# A nanobody against a putative odorant-binding protein from Triatominae

The binder covers a helical surface of a putative odorant-binding protein from Triatominae, where aspartates and glutamates lie among methionine, isoleucine and other uncharged side chains. The binder is a nanobody, which meets this surface mainly with its CDR1 and CDR3 loops. Every structure and binding effect here is computed, not measured.

Target sequence: MYLLCFIFTLICTFLSTNSTLVNKNLTKQELEDLEMTAMEECRIKFNIDEKIIDDYFNESTTLPVTQDFKCMLTCQDERLGYVNNQVINWDLMRVAQNIYYQDYDNVEKYVEVVDNCEKNGITENEDTCDISFQITECFRKQYIEQGLEW

Starting binder: QVQLVESGGGLVQPGGSLRLSCAASGSIYRRRYSGWYRQAPGKQRELVAHINSDGDTNYADSVKGRFTISRDNAKNTVYLQMNSLKPEDTAVYYCNEALYYKALYDLDEDNIFSSWGQGTQVTVSS

This is the structural model for those sequences.
């Protein structure tokens, strides 16, 4: 393992070898930390403004989603192990839902979101950056339909 | 980038009270964890209290029961209420806003996952 960093930027894409992949042994806090560090690394890589992330995840759809934003989402999922070369690891996403919602009475509904998106949520296309955007949009739709808090 | 402005420090007698404020600007994305730290002369900076976006708090043993961290989301401000102050509480107090939990414990000034205020002096004079 080695570091390919410039003096100004001790955080770079190849420090992602410190990015533990998502696994069943993580606590909720450790999983959140992994996801947030991956997001920040990918945000920097694709030069995405923090406000755009705020706007997107507060369920606002008033701003267009750029190709670079889609690539940021795919970058994050690849760093975490949810997506590998366009192959979606649905079982790992179920693991993540269990970790996040283990203290909720309705945790099984959050896991069912993954099941539903696996069945019917993703349309294959040539855009290698579209896969994680489709997953995220499917989850949002399922959360709304299931009355879950997004 | 989060901009942090601390206020509320000053000189107080033992047993007195002070309330520190940390007003933040910038994105919600970067302010998931907030912490108050202190650094006495010749000592390493130490975490005094922290609060997350869900309102969960944690305190150093030396301040439990005397200090209370809180936040006002409408004002983007985090407070440290300090009661029953002792001479050993004398320090420069810093606030920090962090993207993720472990960044609260990374005191490296080059850490891009957190932002520091410039500090406010608290002096408890016997």
């Amino acid at each position: 393992m080695y570091l390919l960093c410039f003096i100004f930027t001790l955080i770079c894409t190849f420090l992602s070898t410190n990015s533990t992949l998502v696994n069943k042994n993580l606590t909720k806090q450790e999983l959140e930390d992994l996801e947030m560090t991956a997001m920040e690394e990918c945000r920097i890589k694709f030069n995405i403004d923090e406000k755009i992330i705020d706007d997107y995840f507060n369920e606002s759809t008033t701003l267009p989603v750029t190709q670079d934003f889609k690539c940021m989402l795919t970058c994050q999922d690849e760093r975490l192990g949810y997506v590998n070369n366009q192959v979606i690891n649905w079982d790992l996403m179920r693991v993540a839902q269990n970790i996040y919602y283990q203290d909720y009475d309705n945790v099984e509904k959050y896991v069912e979101v993954v099941d539903n998106c696996e069945k019917n949520g993703i349309t294959e296309n040539e855009d290698t950056c579209d896969i994680s955007f489709q997953i995220t949009e499917c989850f949002r739709k399922q959360y709304i339909e299931q009355g879950l808090e997004w | 980038q989060v901009q942090l402005v601390e206020s509320g420090g000053g000189l107080v007698q033992p047993g007195g009270s002070l309330r520190l404020s940390c007003a933040a600007s910038g994105s919600i994305y970067r302010r998931r964890y907030s912490g108050w730290y202190r650094q006495a002369p010749g000592k390493q900076r130490e975490l005094v209290a922290h609060i997350n976006s869900d309102g969960d708090t944690n305190y150093a043993d030396s301040v439990k029961g005397r200090f209370t961290i809180s936040r006002d989301n409408a004002k983007n401000t985090v407070y440290l209420q300090m009661n029953s102050l002792k001479p050993e509480d004398t320090a420069v107090y810093y606030c920090n806003e962090a993207l993720y939990y472990k960044a609260l414990y990374d005191l490296d000034e080059d850490n891009i996952f957190s932002s520091w205020g410039q500090g406010t002096q608290v002096t408890v004079s016997s």

Numbering is sequential along each chain and follows no antibody scheme. All edits are in the binder, and each design is built on and compared with the incumbent, the best design so far.

## The target helix around Glu32 and Met36

What happens with Arg32Asp? The binder's arginine forms a salt bridge with target Glu32 and rests against target Met36. Predicted affinity decreases sharply, and the model finds no reliable placement for the binder. Aspartate probably brings a repelling negative charge up to target Glu32.

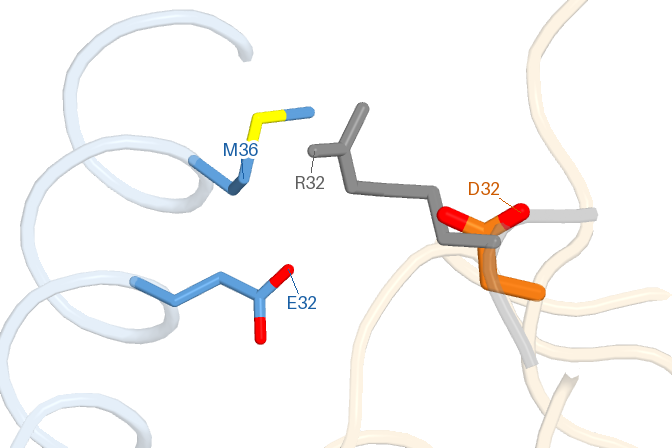
Arg32Asp beside target Glu32 and Met36, with the old side chain gray, the new one orange and target residues blue. These views use one predicted model apiece and draw its polar contacts as dashes; the text counts only contacts that most of the models share.

How does Tyr101Arg + Phe113Trp fare? Tyr101 touches target Gln29 and hydrogen-bonds through its backbone to target Asp33, while Phe113 lies against target Glu40. This design is far less likely to bind, by the model. It yields no trustworthy complex, and neither edit can be blamed alone.

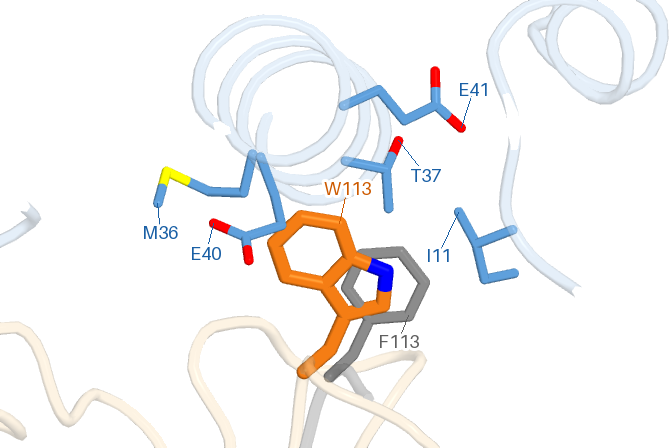
Phe113Trp laid onto the earlier pose, near target Thr37, Glu40 and Glu41.

What about Arg32Met + Lys102Leu? Arg32 meets target Glu32 and Met36, and the Lys102 backbone bonds to target Asp33. The pair is predicted to be tolerated without gain, so the starting design remains the incumbent. Met32 only grazes target Met36, and Leu102 keeps the backbone bond, which needs no particular side chain. The salt bridge from position 32 appears dispensable.

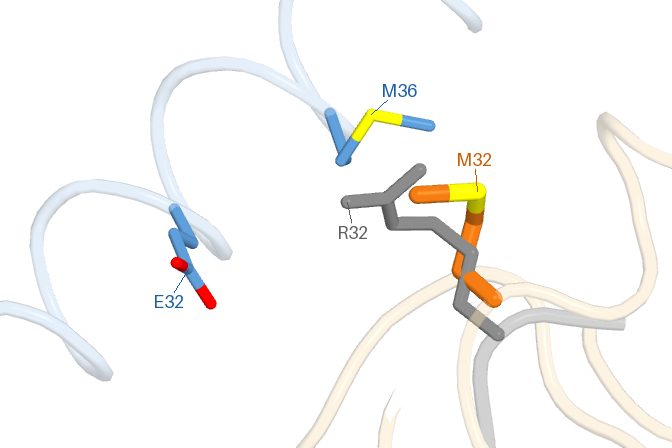
Arg32Met beside target Glu32 and Met36.

## The outer part of CDR3 and the CDR1 arginines

Does Tyr105Phe make a difference? Tyr105 has no lasting contact with the target. The design is a better predicted binder and becomes the incumbent. Phenylalanine keeps the ring, drops the hydroxyl and makes no steady contact either, so the contacts do not explain the gain.

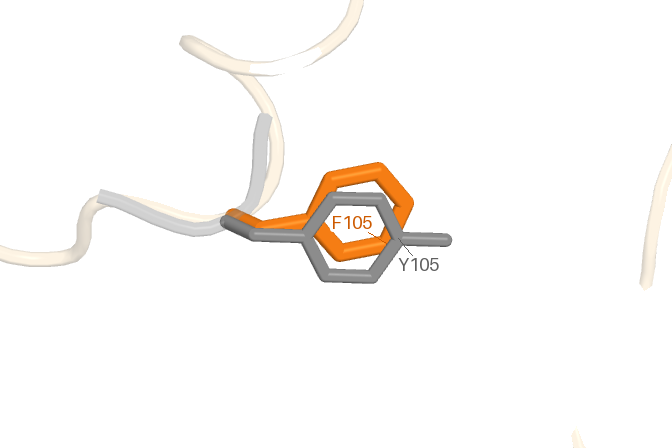
Tyr105Phe, with no target residue close enough to draw.

What follows from Arg30Tyr + Asp108Ser? Arg30 forms salt bridges with target Glu40 and Glu50, close to the like-charged target Arg43, whereas Asp108 has no regular partner. Predicted affinity decreases. Tyr30 settles against target Met36, Met39, Arg43, Glu50 and Ile53 and bonds to Glu40, but the binder's Tyr29 loses contacts with target Met39 and Glu40. Ser108 stays unengaged. Lost salt bridges and competition between the tyrosines may be responsible, though the edits are not separated.

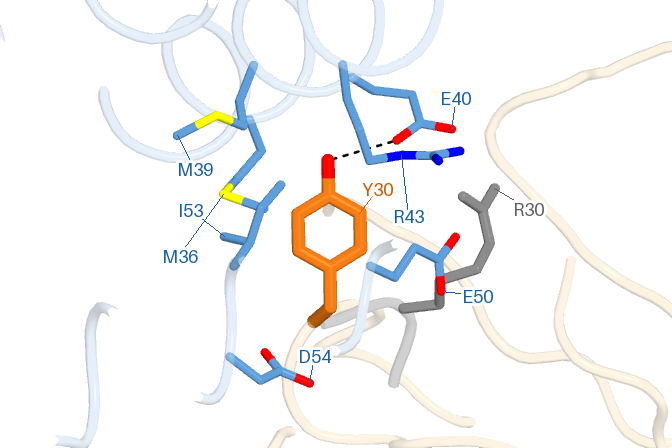
Arg30Tyr among target Met36, Glu40, Arg43, Glu50 and Ile53.

What does Asp106Thr do? Asp106 makes no consistent contact with the target. The edit is predicted to be severely damaging, and the binder can no longer be placed with confidence. No lost contact accounts for this, but the aspartate may help shape CDR3.

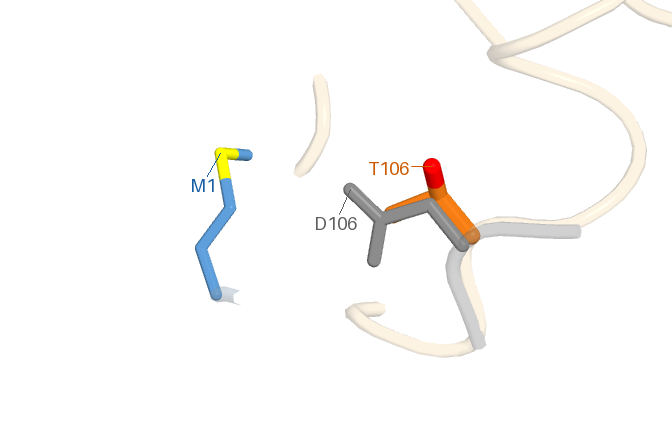
Asp106Thr laid onto the earlier pose, with target Met1.

How does Arg32Gln + Phe113Asn compare? In the incumbent, Arg32 simply leans on target Met36, and Phe113 on target Glu40. Predicted affinity increases, and both edits are carried forward. Gln32 keeps the Met36 contact, while Asn113 has no steady partner. Elsewhere, the binder's Asp54 and Asp56 gain salt bridges to target Lys28, although that Asp54 also nears the like-charged target Glu32. The new bridges may help, but neither edit can take the credit alone.

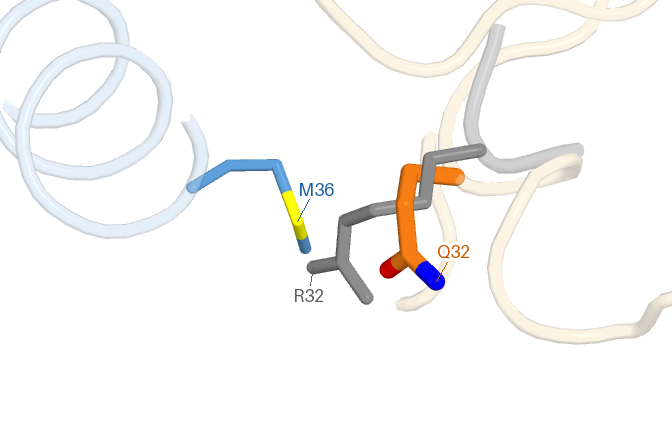
Arg32Gln against target Met36.

## The target surface around Thr37 and Glu40

What is the effect of Tyr29Phe + Tyr101Thr? Tyr29 nestles among target Met36, Met39, Arg43, Glu50 and Ile53, and hydrogen-bonds to target Glu40 and, by its backbone, Asp54. Tyr101 meets target Gln29 and Asp33. The result is a much poorer predicted binder, with no dependable pose. Phenylalanine lacks the hydroxyl for bonding to Glu40, a plausible cause, though the edit at 101 may contribute.

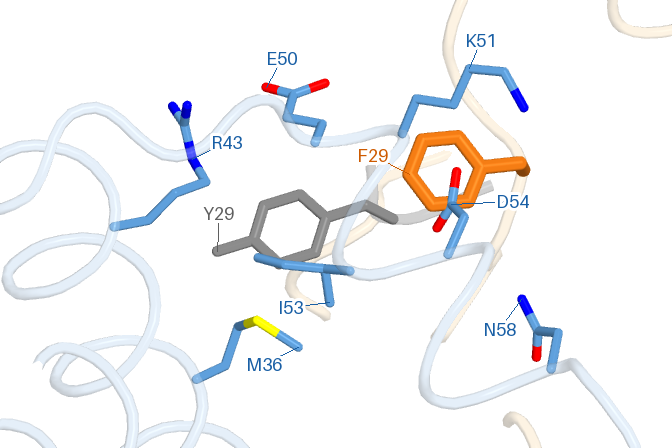
Tyr29Phe laid onto the earlier pose, near target Met36, Arg43, Glu50 and Ile53.

Where does Tyr100Asn + Asn113Phe lead? Tyr100 lies across target Asp33, Met36 and Thr37, and Asn113 has no steady contact. By the model, this design is more likely to bind, and it becomes the incumbent. Asn100 stays against target Asp33 and hydrogen-bonds to Thr37, while the restored Phe113 covers target Thr37 and Glu40. The binder's Tyr29 now bonds to target Arg43 and reaches Phe57, and the backbone of binder Gln1 bonds to target Glu50. A small amide plausibly suits the threonine hydroxyl, but the returning ring may matter too.

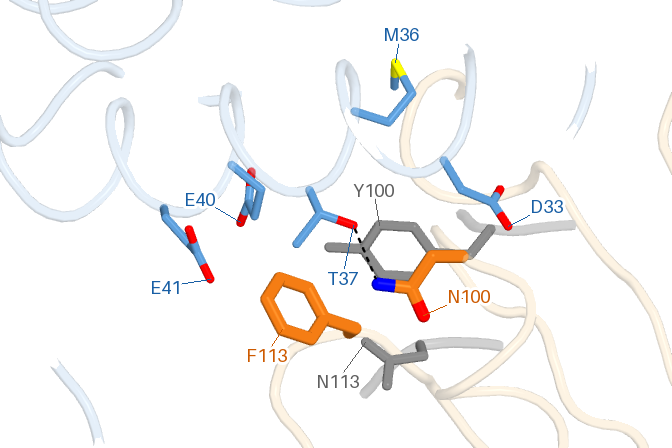
Tyr100Asn + Asn113Phe along target Asp33, Met36, Thr37, Glu40 and Glu41.

What comes of Arg30Leu + Leu99Tyr? Arg30 pairs with target Glu40 and Glu50, and Leu99 sits against target Met36 and Glu40. Predicted affinity decreases steeply, and no credible complex emerges. Leucine cannot form the salt bridges and tyrosine needs more room, so either edit could be the cause.

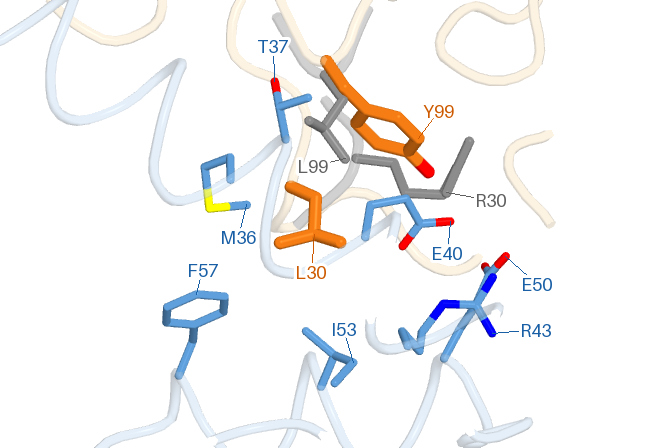
Arg30Leu + Leu99Tyr laid onto the earlier pose, near target Met36, Glu40 and Glu50.

How does the interface respond to Phe113Arg? The ring rests on target Thr37 and Glu40. The design is a far poorer predicted binder. Arg113 trades those contacts for a salt bridge with target Glu41, while binder Tyr29 shifts, losing its bond to target Arg43 and its contact with Phe57. Since an earlier incumbent manages with asparagine here, the cost may come from arginine disturbing the fit as well as from the missing ring.

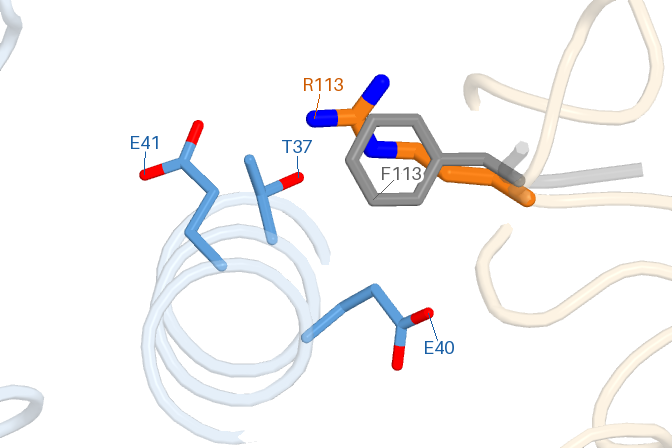
Phe113Arg beside target Thr37, Glu40 and Glu41.

And Leu99Pro + Phe113Tyr? Both original residues touch target Glu40, with Leu99 also on target Met36 and Phe113 on Thr37. The combination is predicted to be highly damaging and leaves the binder's position uncertain. Proline may distort the base of CDR3, but its effect cannot be separated from that of the added hydroxyl.

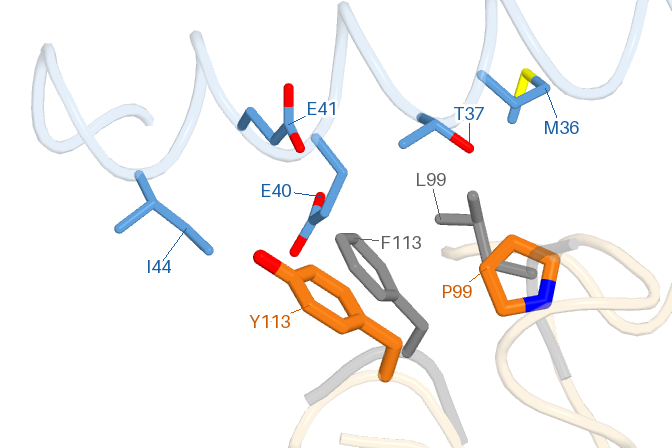
Leu99Pro + Phe113Tyr laid onto the earlier pose, near target Met36, Thr37 and Glu40.

## CDR1 at target Glu50, and the adjoining CDR3

What does Ser27Asn + Tyr29Glu bring? Ser27 hydrogen-bonds to target Glu50. Tyr29 contacts target Met36, Glu50, Ile53 and Phe57, and its side chain bonds to target Glu40 and Arg43. The model rates this design much less likely to bind and settles on no clear pose. Glutamate would replace a broad ring with a negative charge among target acids, though the edit at 27 may also hurt.

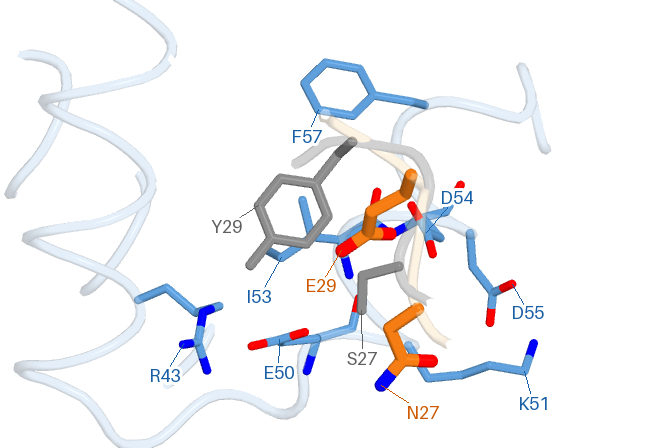
Ser27Asn + Tyr29Glu laid onto the earlier pose, near target Arg43, Glu50, Ile53 and Asp54.

What does Leu99Tyr do by itself? The leucine fits against target Met36 and Glu40. Predicted affinity decreases greatly, with no reliable complex to inspect. This edit is therefore harmful in the model even with Arg30 intact, perhaps because a long, rigid ring does not fit the space.

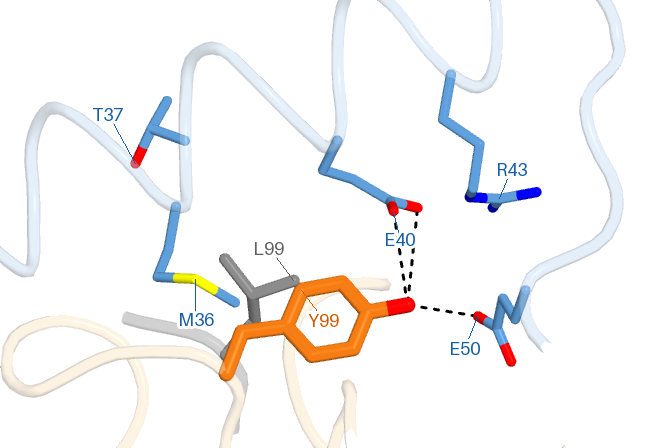
Leu99Tyr near target Met36, Thr37 and Glu40.

How does Ile28Asp + Tyr29Asp turn out? Both original residues bond through their backbones to target Asp54, and the Tyr29 ring lies among target Met36, Ile53 and Phe57. The pair is predicted to be very damaging, and the binder has no convincing placement. Losing the ring and adding acids near target Glu50 and Asp54 are both plausible causes.

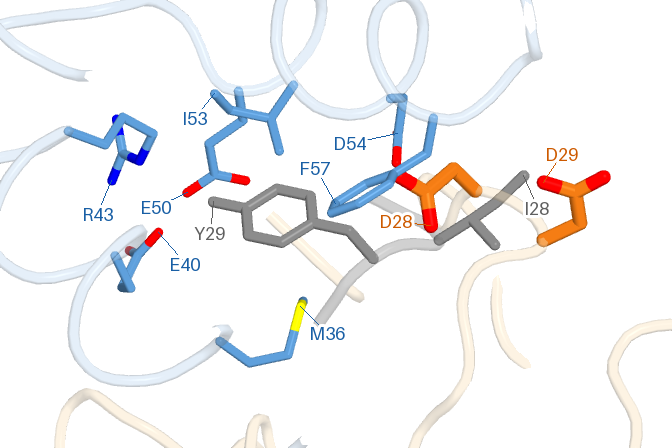
Ile28Asp + Tyr29Asp laid onto the earlier pose, near target Glu40, Glu50, Asp54 and Phe57.

What about Ser27Asn alone? The serine touches target Glu50 and hydrogen-bonds to it. This makes a much poorer predicted binder. Asn27 still touches Glu50 but loses the bond, and binder Tyr29 loses target Phe57. New contacts with target Gln29 and Glu41 do not compensate. The short hydroxyl side chain seems to have a geometry that the longer amide cannot match.

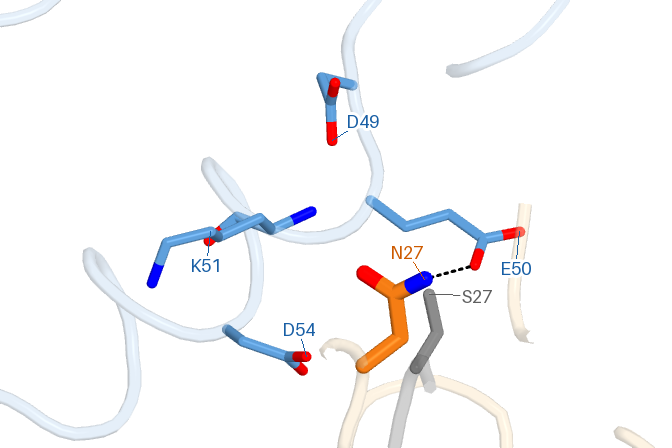
Ser27Asn beside target Asp49, Glu50, Lys51 and Asp54.

What changes with Tyr29Leu? The tyrosine combines nonpolar contacts at target Met36, Ile53 and Phe57 with hydrogen bonds to target Glu40 and Arg43. By the model, binding becomes far less likely, and no pose is trustworthy. Hydrophobicity alone appears insufficient, as leucine has neither the ring's reach nor its hydroxyl.

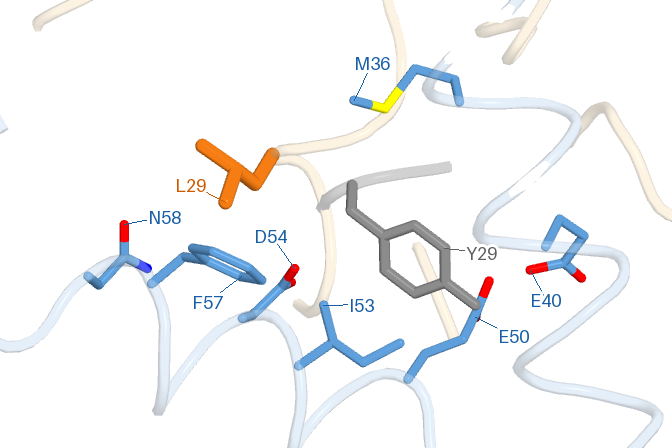
Tyr29Leu among target Met36, Glu40, Ile53 and Phe57.

How does Lys102Asp fare? In the incumbent, Lys102 has no persistent target contact. Predicted affinity is essentially unchanged, and the incumbent stays. Asp102 is likewise unengaged, which probably explains why reversing the charge costs so little despite the acidic target.

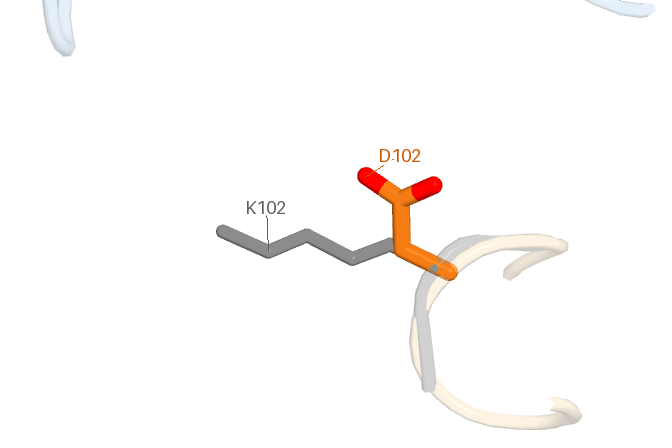
Lys102Asp, with no target residue close enough to draw.

## The whole interface

The best design carries Arg32Gln + Tyr100Asn + Tyr105Phe, with position 113 back at its original phenylalanine. It is a far better predicted binder than the start, and its interface is modelled with confidence.

Final binder: QVQLVESGGGLVQPGGSLRLSCAASGSIYRRQYSGWYRQAPGKQRELVAHINSDGDTNYADSVKGRFTISRDNAKNTVYLQMNSLKPEDTAVYYCNEALNYKALFDLDEDNIFSSWGQGTQVTVSS

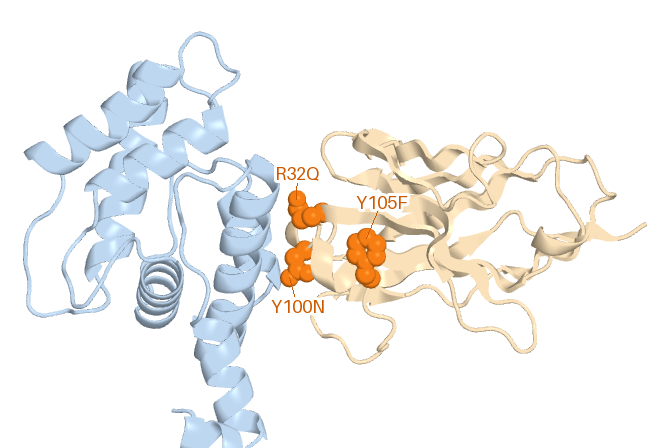
The final complex, with the target pale blue, the binder pale orange and side chains that differ from the start as orange spheres.

What does this target want from a binder? In CDR1, the predictions favor tyrosine at 29, with its ring against target Met36, Ile53 and Phe57 and its hydroxyl by target Glu40 and Arg43. They favor serine at 27, bonded to target Glu50, and arginine at 30, bridging target Glu40 and Glu50, although the case for arginine rests on paired edits.

In CDR3, they favor leucine at 99 against target Met36 and Glu40, and a small polar asparagine at 100 together with phenylalanine at 113, both meeting target Thr37. Binder position 32 accepts neutral side chains, and 102 is permissive. Phe105 and Asp106 are worth keeping despite their lack of steady contacts.

The predictions argue against an acid at 32 and probably at 28 or 29, against tyrosine's bulk at 99, and against arginine at 113, where a new salt bridge does not make up for the altered fit.